# Mutating a minibinder against a bacterial polyisoprenoid-binding protein

A strand glutamate near the C-terminus of the target, a bacterial polyisoprenoid-binding protein, stood out in the starting complex, where it was ringed by aromatic side chains of a 67-residue minibinder. All structures and outcomes here were computed, and none was confirmed by experiment.

Target sequence: MSIAPDVRGVNVPLAGDYEIDPQHSMIGFVVRHLMVSKVRGRFNAFTGTLHVAGDPAESKVTVEIDLASIDTGSDQRDEHLRSADFFDVANDPTMNFTATGMAWSGDETGRVTGDLTLHGVTRPVTLDFEYLGAITDPMAGGTRVGFSAVGMLDREEFGLTYNATLDGGGVMIGKSISLELEVEALRES

Starting binder: MSERLSREFFNRRRELVRVRARIYENPDGEWHMWARVRVRDETRYYYFSSRDRRDIFLFFRFLIRRQ

A model of the two together, with the target as the first chain:
């Protein structure tokens, strides 16, 4: 076995500044399609930092997502989502999330509310998160932490009101977007 | 794209063991697992990755059996 346990004996992450590792993280979403099916997608390019403070009220999160990196598994759908019909990435290329303060409801679970800027519009978004633990990173030698988070947003609050008009099939695209995030971050020395 | 697993049981020493895991696939198609094992007041964290999703579940069973 090439992976050994890294026992930290902690119920919250070690205070410090962390850089999100996009190669080991997933920023995902789910939207309802045709009432019974779901389209899953992700953004493949992003950067971010976590400032973990001893007082959770002073912790900070900053994430920038390249909207052109959207990947729903369909080249045609992804091109449409990049177009002026939806994200309009030529004019609004990024989505940004900034939060200050987090509330722990248990040793490993909590909630963070931050400002999401998308399509030129800023609205609060709440994420329910779980701290997954920490290990010593075998490559970098520093602390690697993991978080899982979920949330929801209403895309129409951001002016993303496109819905497929009927083209012979009666297609409805849901307004509510489920967020599914898996984040790994490396502690900066 | 992500999955949660959990198990609770008593080991041979009659200690309560609680195991939780998160499993997800990164953009490159590699599967990752974070597992947390609690016995008495001690917590251990495990991280495992593989290109083969089946290996994730084999590792999870390995963790369970060794408690």
């Amino acid at each position: 076995m090439s992976i050994a346990p890294d026992v930290r004996g902690v119920n919250v992450p070690l205070a410090g500044d962390y850089e999100i590792d996009p190669q080991h993280s997933m920023i995902g979403f789910v939207v309802r399609h045709l009432m019974v099916s779901k389209v899953r997608g992700r953004f493949n390019a992003f950067t971010g930092t976590l400032h973990v403070a001893g007082d959770p009220a002073e912790s900070k999160v900053t994430v920038e997502i390249d909207l052109a990196s959207i990947d729903t598994g369909s080249d045609q759908r992804d091109e449409h989502l990049r177009s002026a019909d939806f994200f309009d990435v030529a004019n609004d290329p990024t989505m940004n999330f900034t939060a200050t303060g987090m509330a722990w409801s248990g040793d490993e679970t909590g909630r963070v509310t931050g400002d999401l800027t998308l399509h030129g519009v800023t609205r609060p978004v709440t994420l329910d998160f779980e701290y997954l633990g920490a290990i010593t990173d075998p490559m970098a030698g520093g602390t690697r932490v993991g978080f899982s988070a979920v949330g929801m947003l209403d895309r129409e609050e951001f002016g993303l009101t496109y819905n497929a008009t009927l083209d012979g099939g009666g297609v409805m695209i849901g307004k509510s977007i489920s967020l599914e995030l898996e984040v790994e971050a490396l502690r900066e020395s | 794209m992500s999955e949660r697993l959990s198990r609770e049981f008593f080991n041979r020493r009659r200690e309560l063991v609680r195991v939780r895991a998160r499993i997800y696939e990164n953009p490159d198609g590699e599967w990752h697992m974070w597992a947390r094992v609690r016995v008495r007041d001690e917590t251990r964290y495990y991280y495992f990755s593989s290109r083969d999703r089946r290996d994730i579940f084999l590792f999870f069973r390995f963790l369970i059996r060794r408690q």

That glutamate, target E184, lay beside a glycine-containing patch of sheet. Each step mutated the best binder so far, called the template, and was compared with it.

## M1G

Binder M1 rested against target M26 and R40. The prediction for M1G was no difference. Glycine kept no steady contact, suggesting that the terminal methionine contributed little. The starting design remained the template.

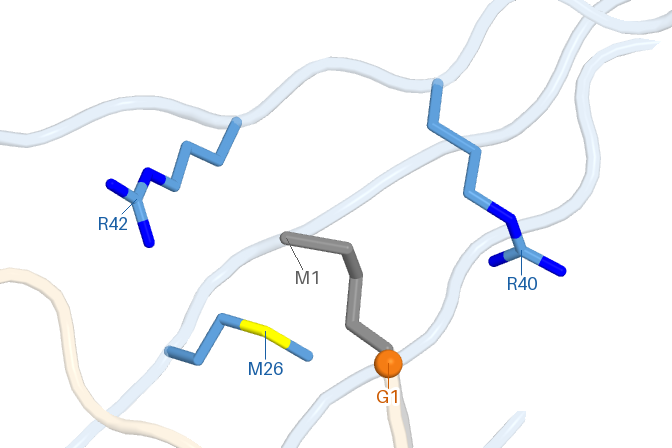
M1G near target M26, R40 and R42, with the old side chain gray, the new one orange and target residues blue. In every panel, a dashed line is a polar contact in that particular model; only those that persist from model to model count as bonds in the text.

## F62L

Binder F62, in a helix, had no lasting contact with the target. Versus the template, F62L was predicted to bind equally well. Leucine also stayed out of the interface and was not kept.

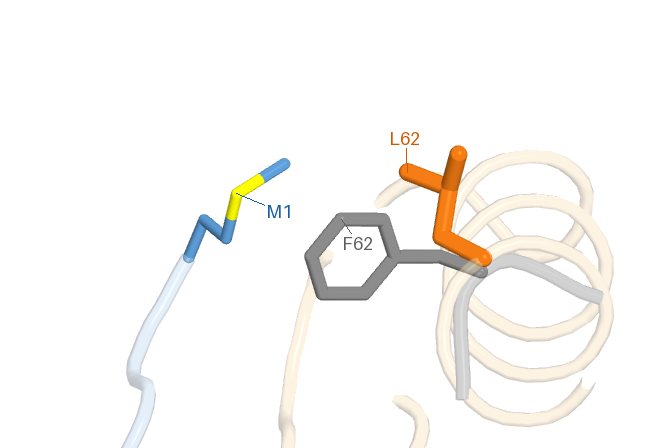
F62L with target M1.

## Y24R

Binder Y24 lay along target E182 and E184, hydrogen-bonding to the latter. In the model, Y24R seemed binding-neutral. Arginine formed salt bridges with these glutamates, but binder N26 lost its bonds to target Q23 and R42. Gains and losses may have cancelled, and tyrosine stayed.

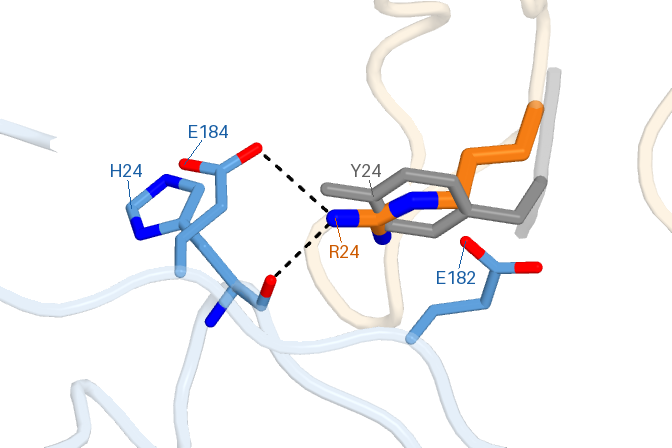
Y24R with target H24, E182 and E184.

## P27D

Binder P27, in a loop, only grazed target P22, S25, R42 and N44. The predicted binding call for P27D was a loss. The variant could not be placed reliably and was dropped. Such light contacts did not explain the result.

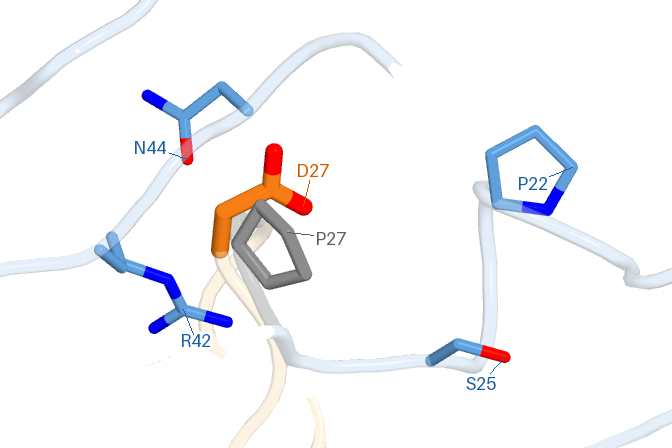
P27D with target P22, S25, R42 and N44.

## R20F/R36Q

Binder R20 formed salt bridges with target E108 and E130, and binder R36 with E108. R20F/R36Q was predicted to be far worse, and its pose was uncertain. Removing positive charge opposite an acidic patch was the likely cause, though neither mutation was tested alone.

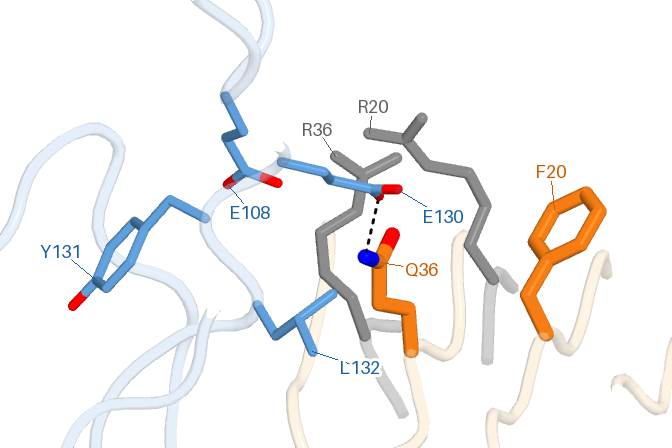
R20F/R36Q with target E108, E130, Y131 and L132.

## W34Y

Binder W34 covered target L132 to I135 and R144 to G146, and hydrogen-bonded to E184. Against the template, W34Y was expected to be the weaker binder. No dependable pose emerged. Glycines leave room for a broad ring to lie against a sheet, and tyrosine probably filled that space less well.

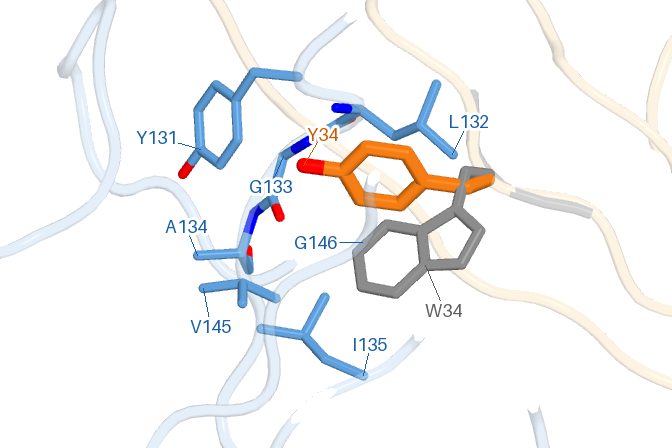
W34Y, overlaid on the template's pose, with target Y131 to I135, V145 and G146.

## R44Y

Binder R44, on a strand, merely brushed target V7. R44Y appeared neutral for predicted binding. Tyrosine found no steady partner, consistent with a peripheral position, and the template was unchanged.

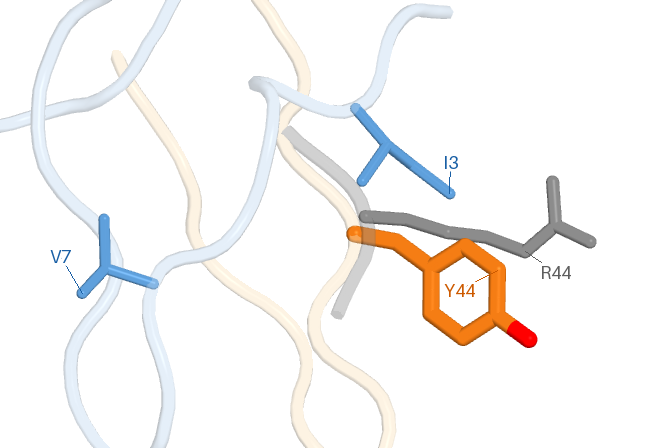
R44Y with target I3 and V7.

## E25W/D28Y

Binder E25 bonded to target R42 through its backbone, while binder D28 skimmed target Q23. The computed call for E25W/D28Y was no change. Y28 settled against Q23, but W25 made only glancing contact and the loop's backbone bonds to R42 disappeared. The added bulk apparently brought no net benefit, and the pair was set aside.

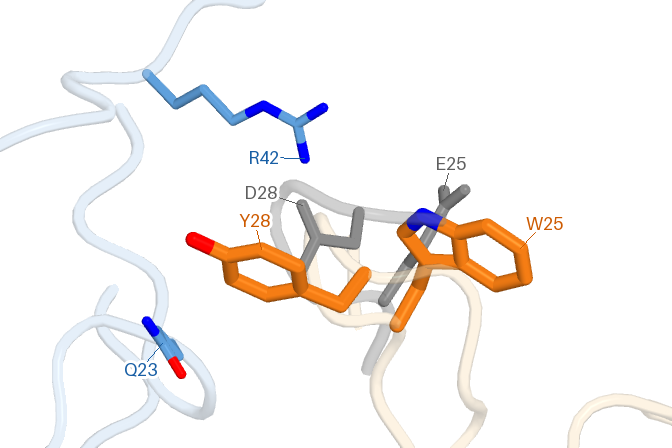
E25W/D28Y with target Q23 and R42.

## P27W/W34M

Binder P27 sat lightly by the target loop around S25, and W34 spanned the patch at target G133 and G146. The prediction for P27W/W34M was far worse, with no trustworthy placement. Losing the indole plausibly mattered, given W34Y, but the loop mutation could also have contributed.

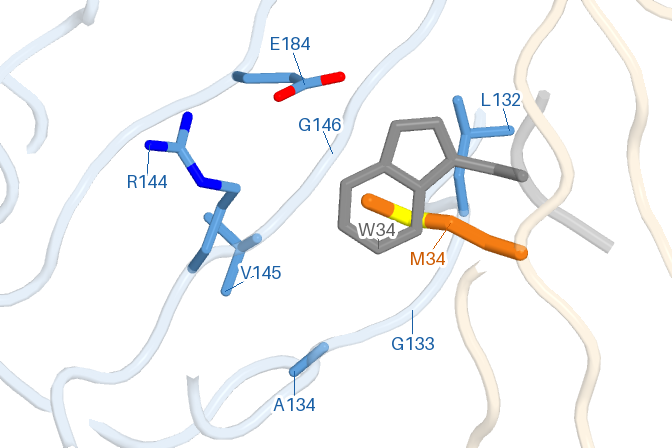
W34M with target L132 to A134, R144 to G146 and E184.

## E25Y/Y45W

Binder E25 made its backbone bond to target R42; binder Y45 contacted target L132 and G133 and bonded to the V10 backbone. Versus the template, E25Y/Y45W was predicted to bind much more weakly. Its pose was unresolved. Since position 25 had accepted tryptophan in another pair, crowding at 45 was the likelier, though unproven, explanation.

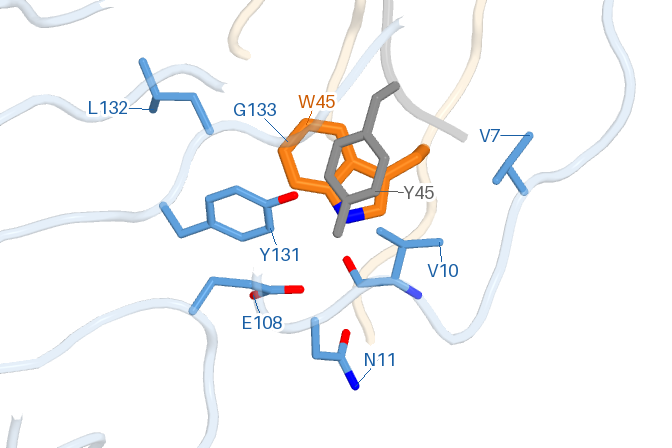
Y45W with target V7, V10, N11, E108 and Y131 to G133.

## R22F/W34L

Binder R22 lay against target L132, hydrogen-bonded to S148 and paired with E182, while W34 covered the adjoining sheet. R22F/W34L seemed to hurt modelled binding badly. The complex was not reliably defined. Phenylalanine cannot make those polar bonds and leucine lacks the indole's breadth, so either could have been responsible.

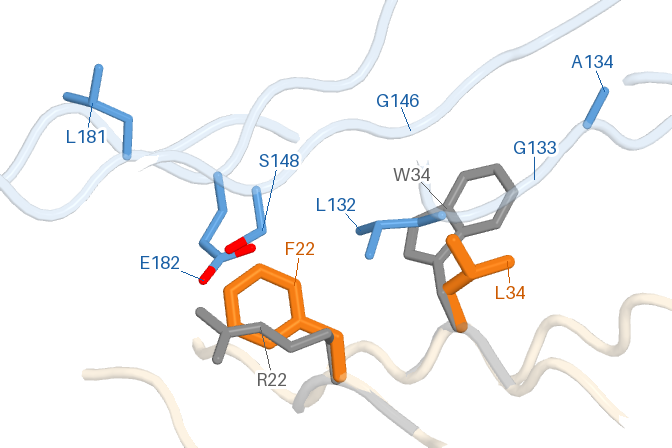
R22F/W34L, overlaid on the template's pose, with target L132 to A134, G146, S148, L181 and E182.

## Y45N

Binder Y45 touched target L132, G133 and the V10 backbone. The predicted binding call for Y45N was no change. Asparagine retained the G133 contact, and binder R36 gained bonds to the backbone of target V10, Y131 and L132, perhaps compensating for the missing ring. The template still kept its original sequence.

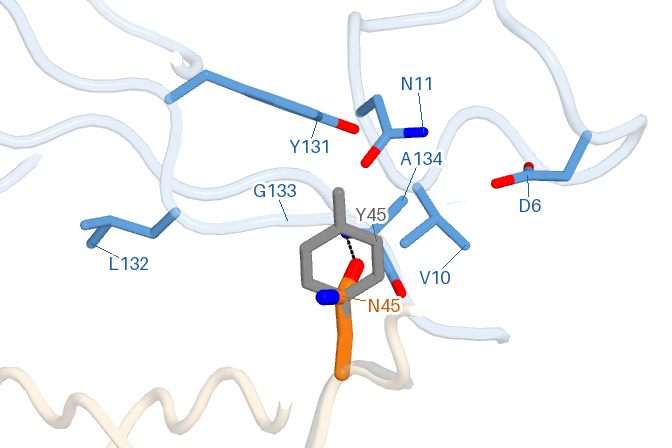
Y45N with target D6, V10, N11 and Y131 to A134.

## Y24D/P27Q

Binder Y24 faced target E182 and E184, and P27 sat at the interface rim. Y24D/P27Q came out far worse in prediction and lacked a credible pose. Aspartate may have been repelled by the glutamates that had tolerated arginine, although P27Q was not isolated.

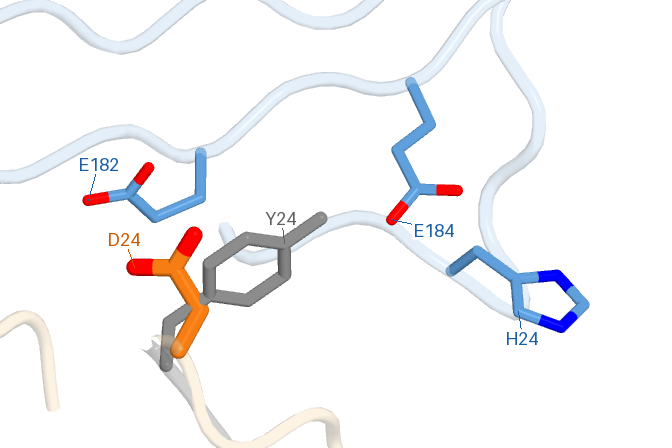
Y24D, overlaid on the template's pose, with target H24, E182 and E184.

## N26P

Binder N26 hydrogen-bonded to the backbone of target Q23 and, through its own backbone, to target R42. Relative to the template, N26P was predicted to be a much stronger binder. Proline gave up those bonds but nestled against target H24 and S25. Binder Y24 now reached target M26, and binder P27 and D28 engaged Q23. Proline restricts the backbone and may have held the loop in a better-fitting shape. N26P became the template.

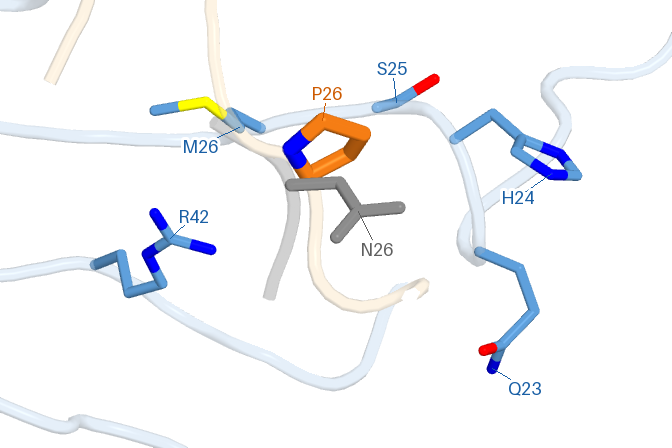
N26P with target Q23, H24, S25, M26 and R42.

## P27R/H32V

In this template, binder P27 leaned on target Q23, while binder H32 contacted target H24 and bonded to E184. P27R/H32V seemed to help predicted binding. R27 hydrogen-bonded to the side chain and backbone of Q23, and P26 gained a backbone bond to target R42. V32 scarcely reached E184, and binder D28 lost its contacts with Q23 and H24. Arginine's reach may have helped, but the mutations were not separated. Both were carried forward.

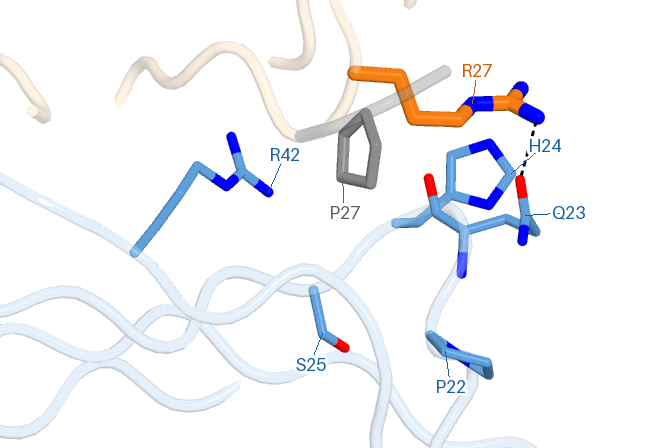
P27R with target P22 to S25 and R42.

## Y47R

Binder Y47 lay against target I135, R144 and E184, hydrogen-bonding to the glutamate. The computed binding call for Y47R was a gain. Arginine preserved the packing and made a salt bridge with E184, while binder W34 recovered its hydrogen bond to that residue. The attraction apparently outweighed the nearby like charge of target R144. Y47R joined the template.

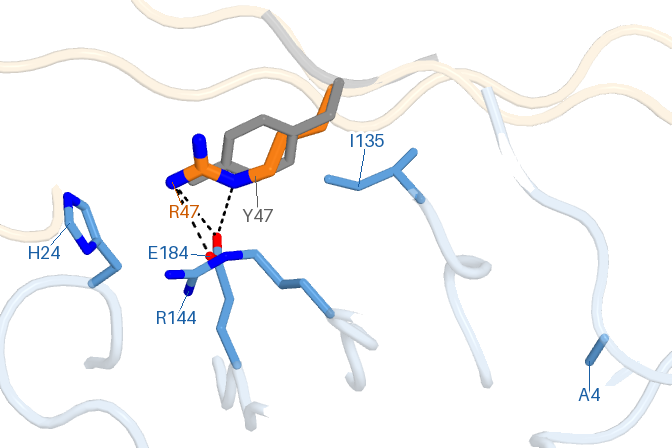
Y47R with target A4, H24, I135, R144 and E184.

## M1N/F62L

Binder M1 now contacted target M26, G28 and R40, while F62 still had no steady partner. The prediction for M1N/F62L was no difference. Asparagine only brushed target M26 and R42, and leucine stayed clear, again suggesting that neither position mattered much. The pair was not kept.

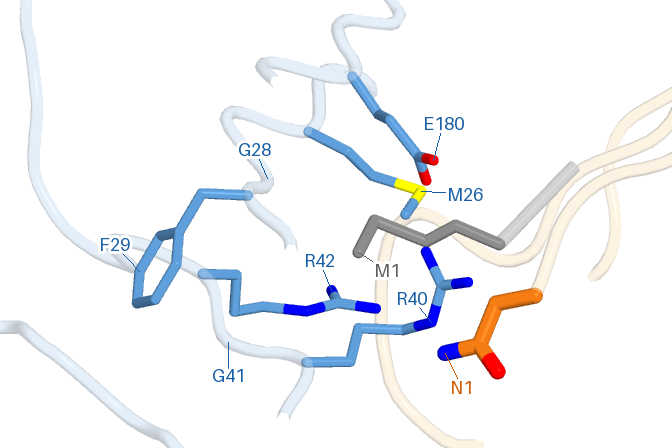
M1N with target M26, G28, F29, R40 to R42 and E180.

## The resulting design

The best design carried N26P/P27R/H32V/Y47R. It was predicted to bind far better than the start, with a confidently modelled interface.

Final binder: MSERLSREFFNRRRELVRVRARIYEPRDGEWVMWARVRVRDETRYYRFSSRDRRDIFLFFRFLIRRQ

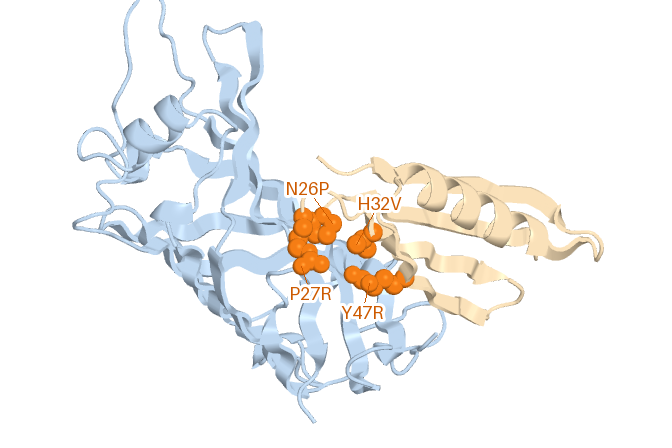
The whole final complex, with the target pale blue, the binder pale orange and side chains that differ from the start as orange spheres.

## What the target wanted from a binder

The predictions favored tryptophan at binder position 34, spread over target G133 and G146, with arginines facing the surrounding acids: R20, R36 and R38 toward the patch around target E108, R22 toward E182, and R47 toward E184. Position 24 accepted tyrosine or arginine. Proline at 26, against target H24, gave the largest predicted gain, and R27 with V32 added to it. Binder positions 1, 44 and 62 were indifferent to the substitutions tried.

The predictions argued against replacing W34 or putting aspartate at 27. On the weaker evidence of paired mutations, they also disfavored removing the arginines at 20, 22 and 36, placing an acid at 24, or enlarging 45 to tryptophan.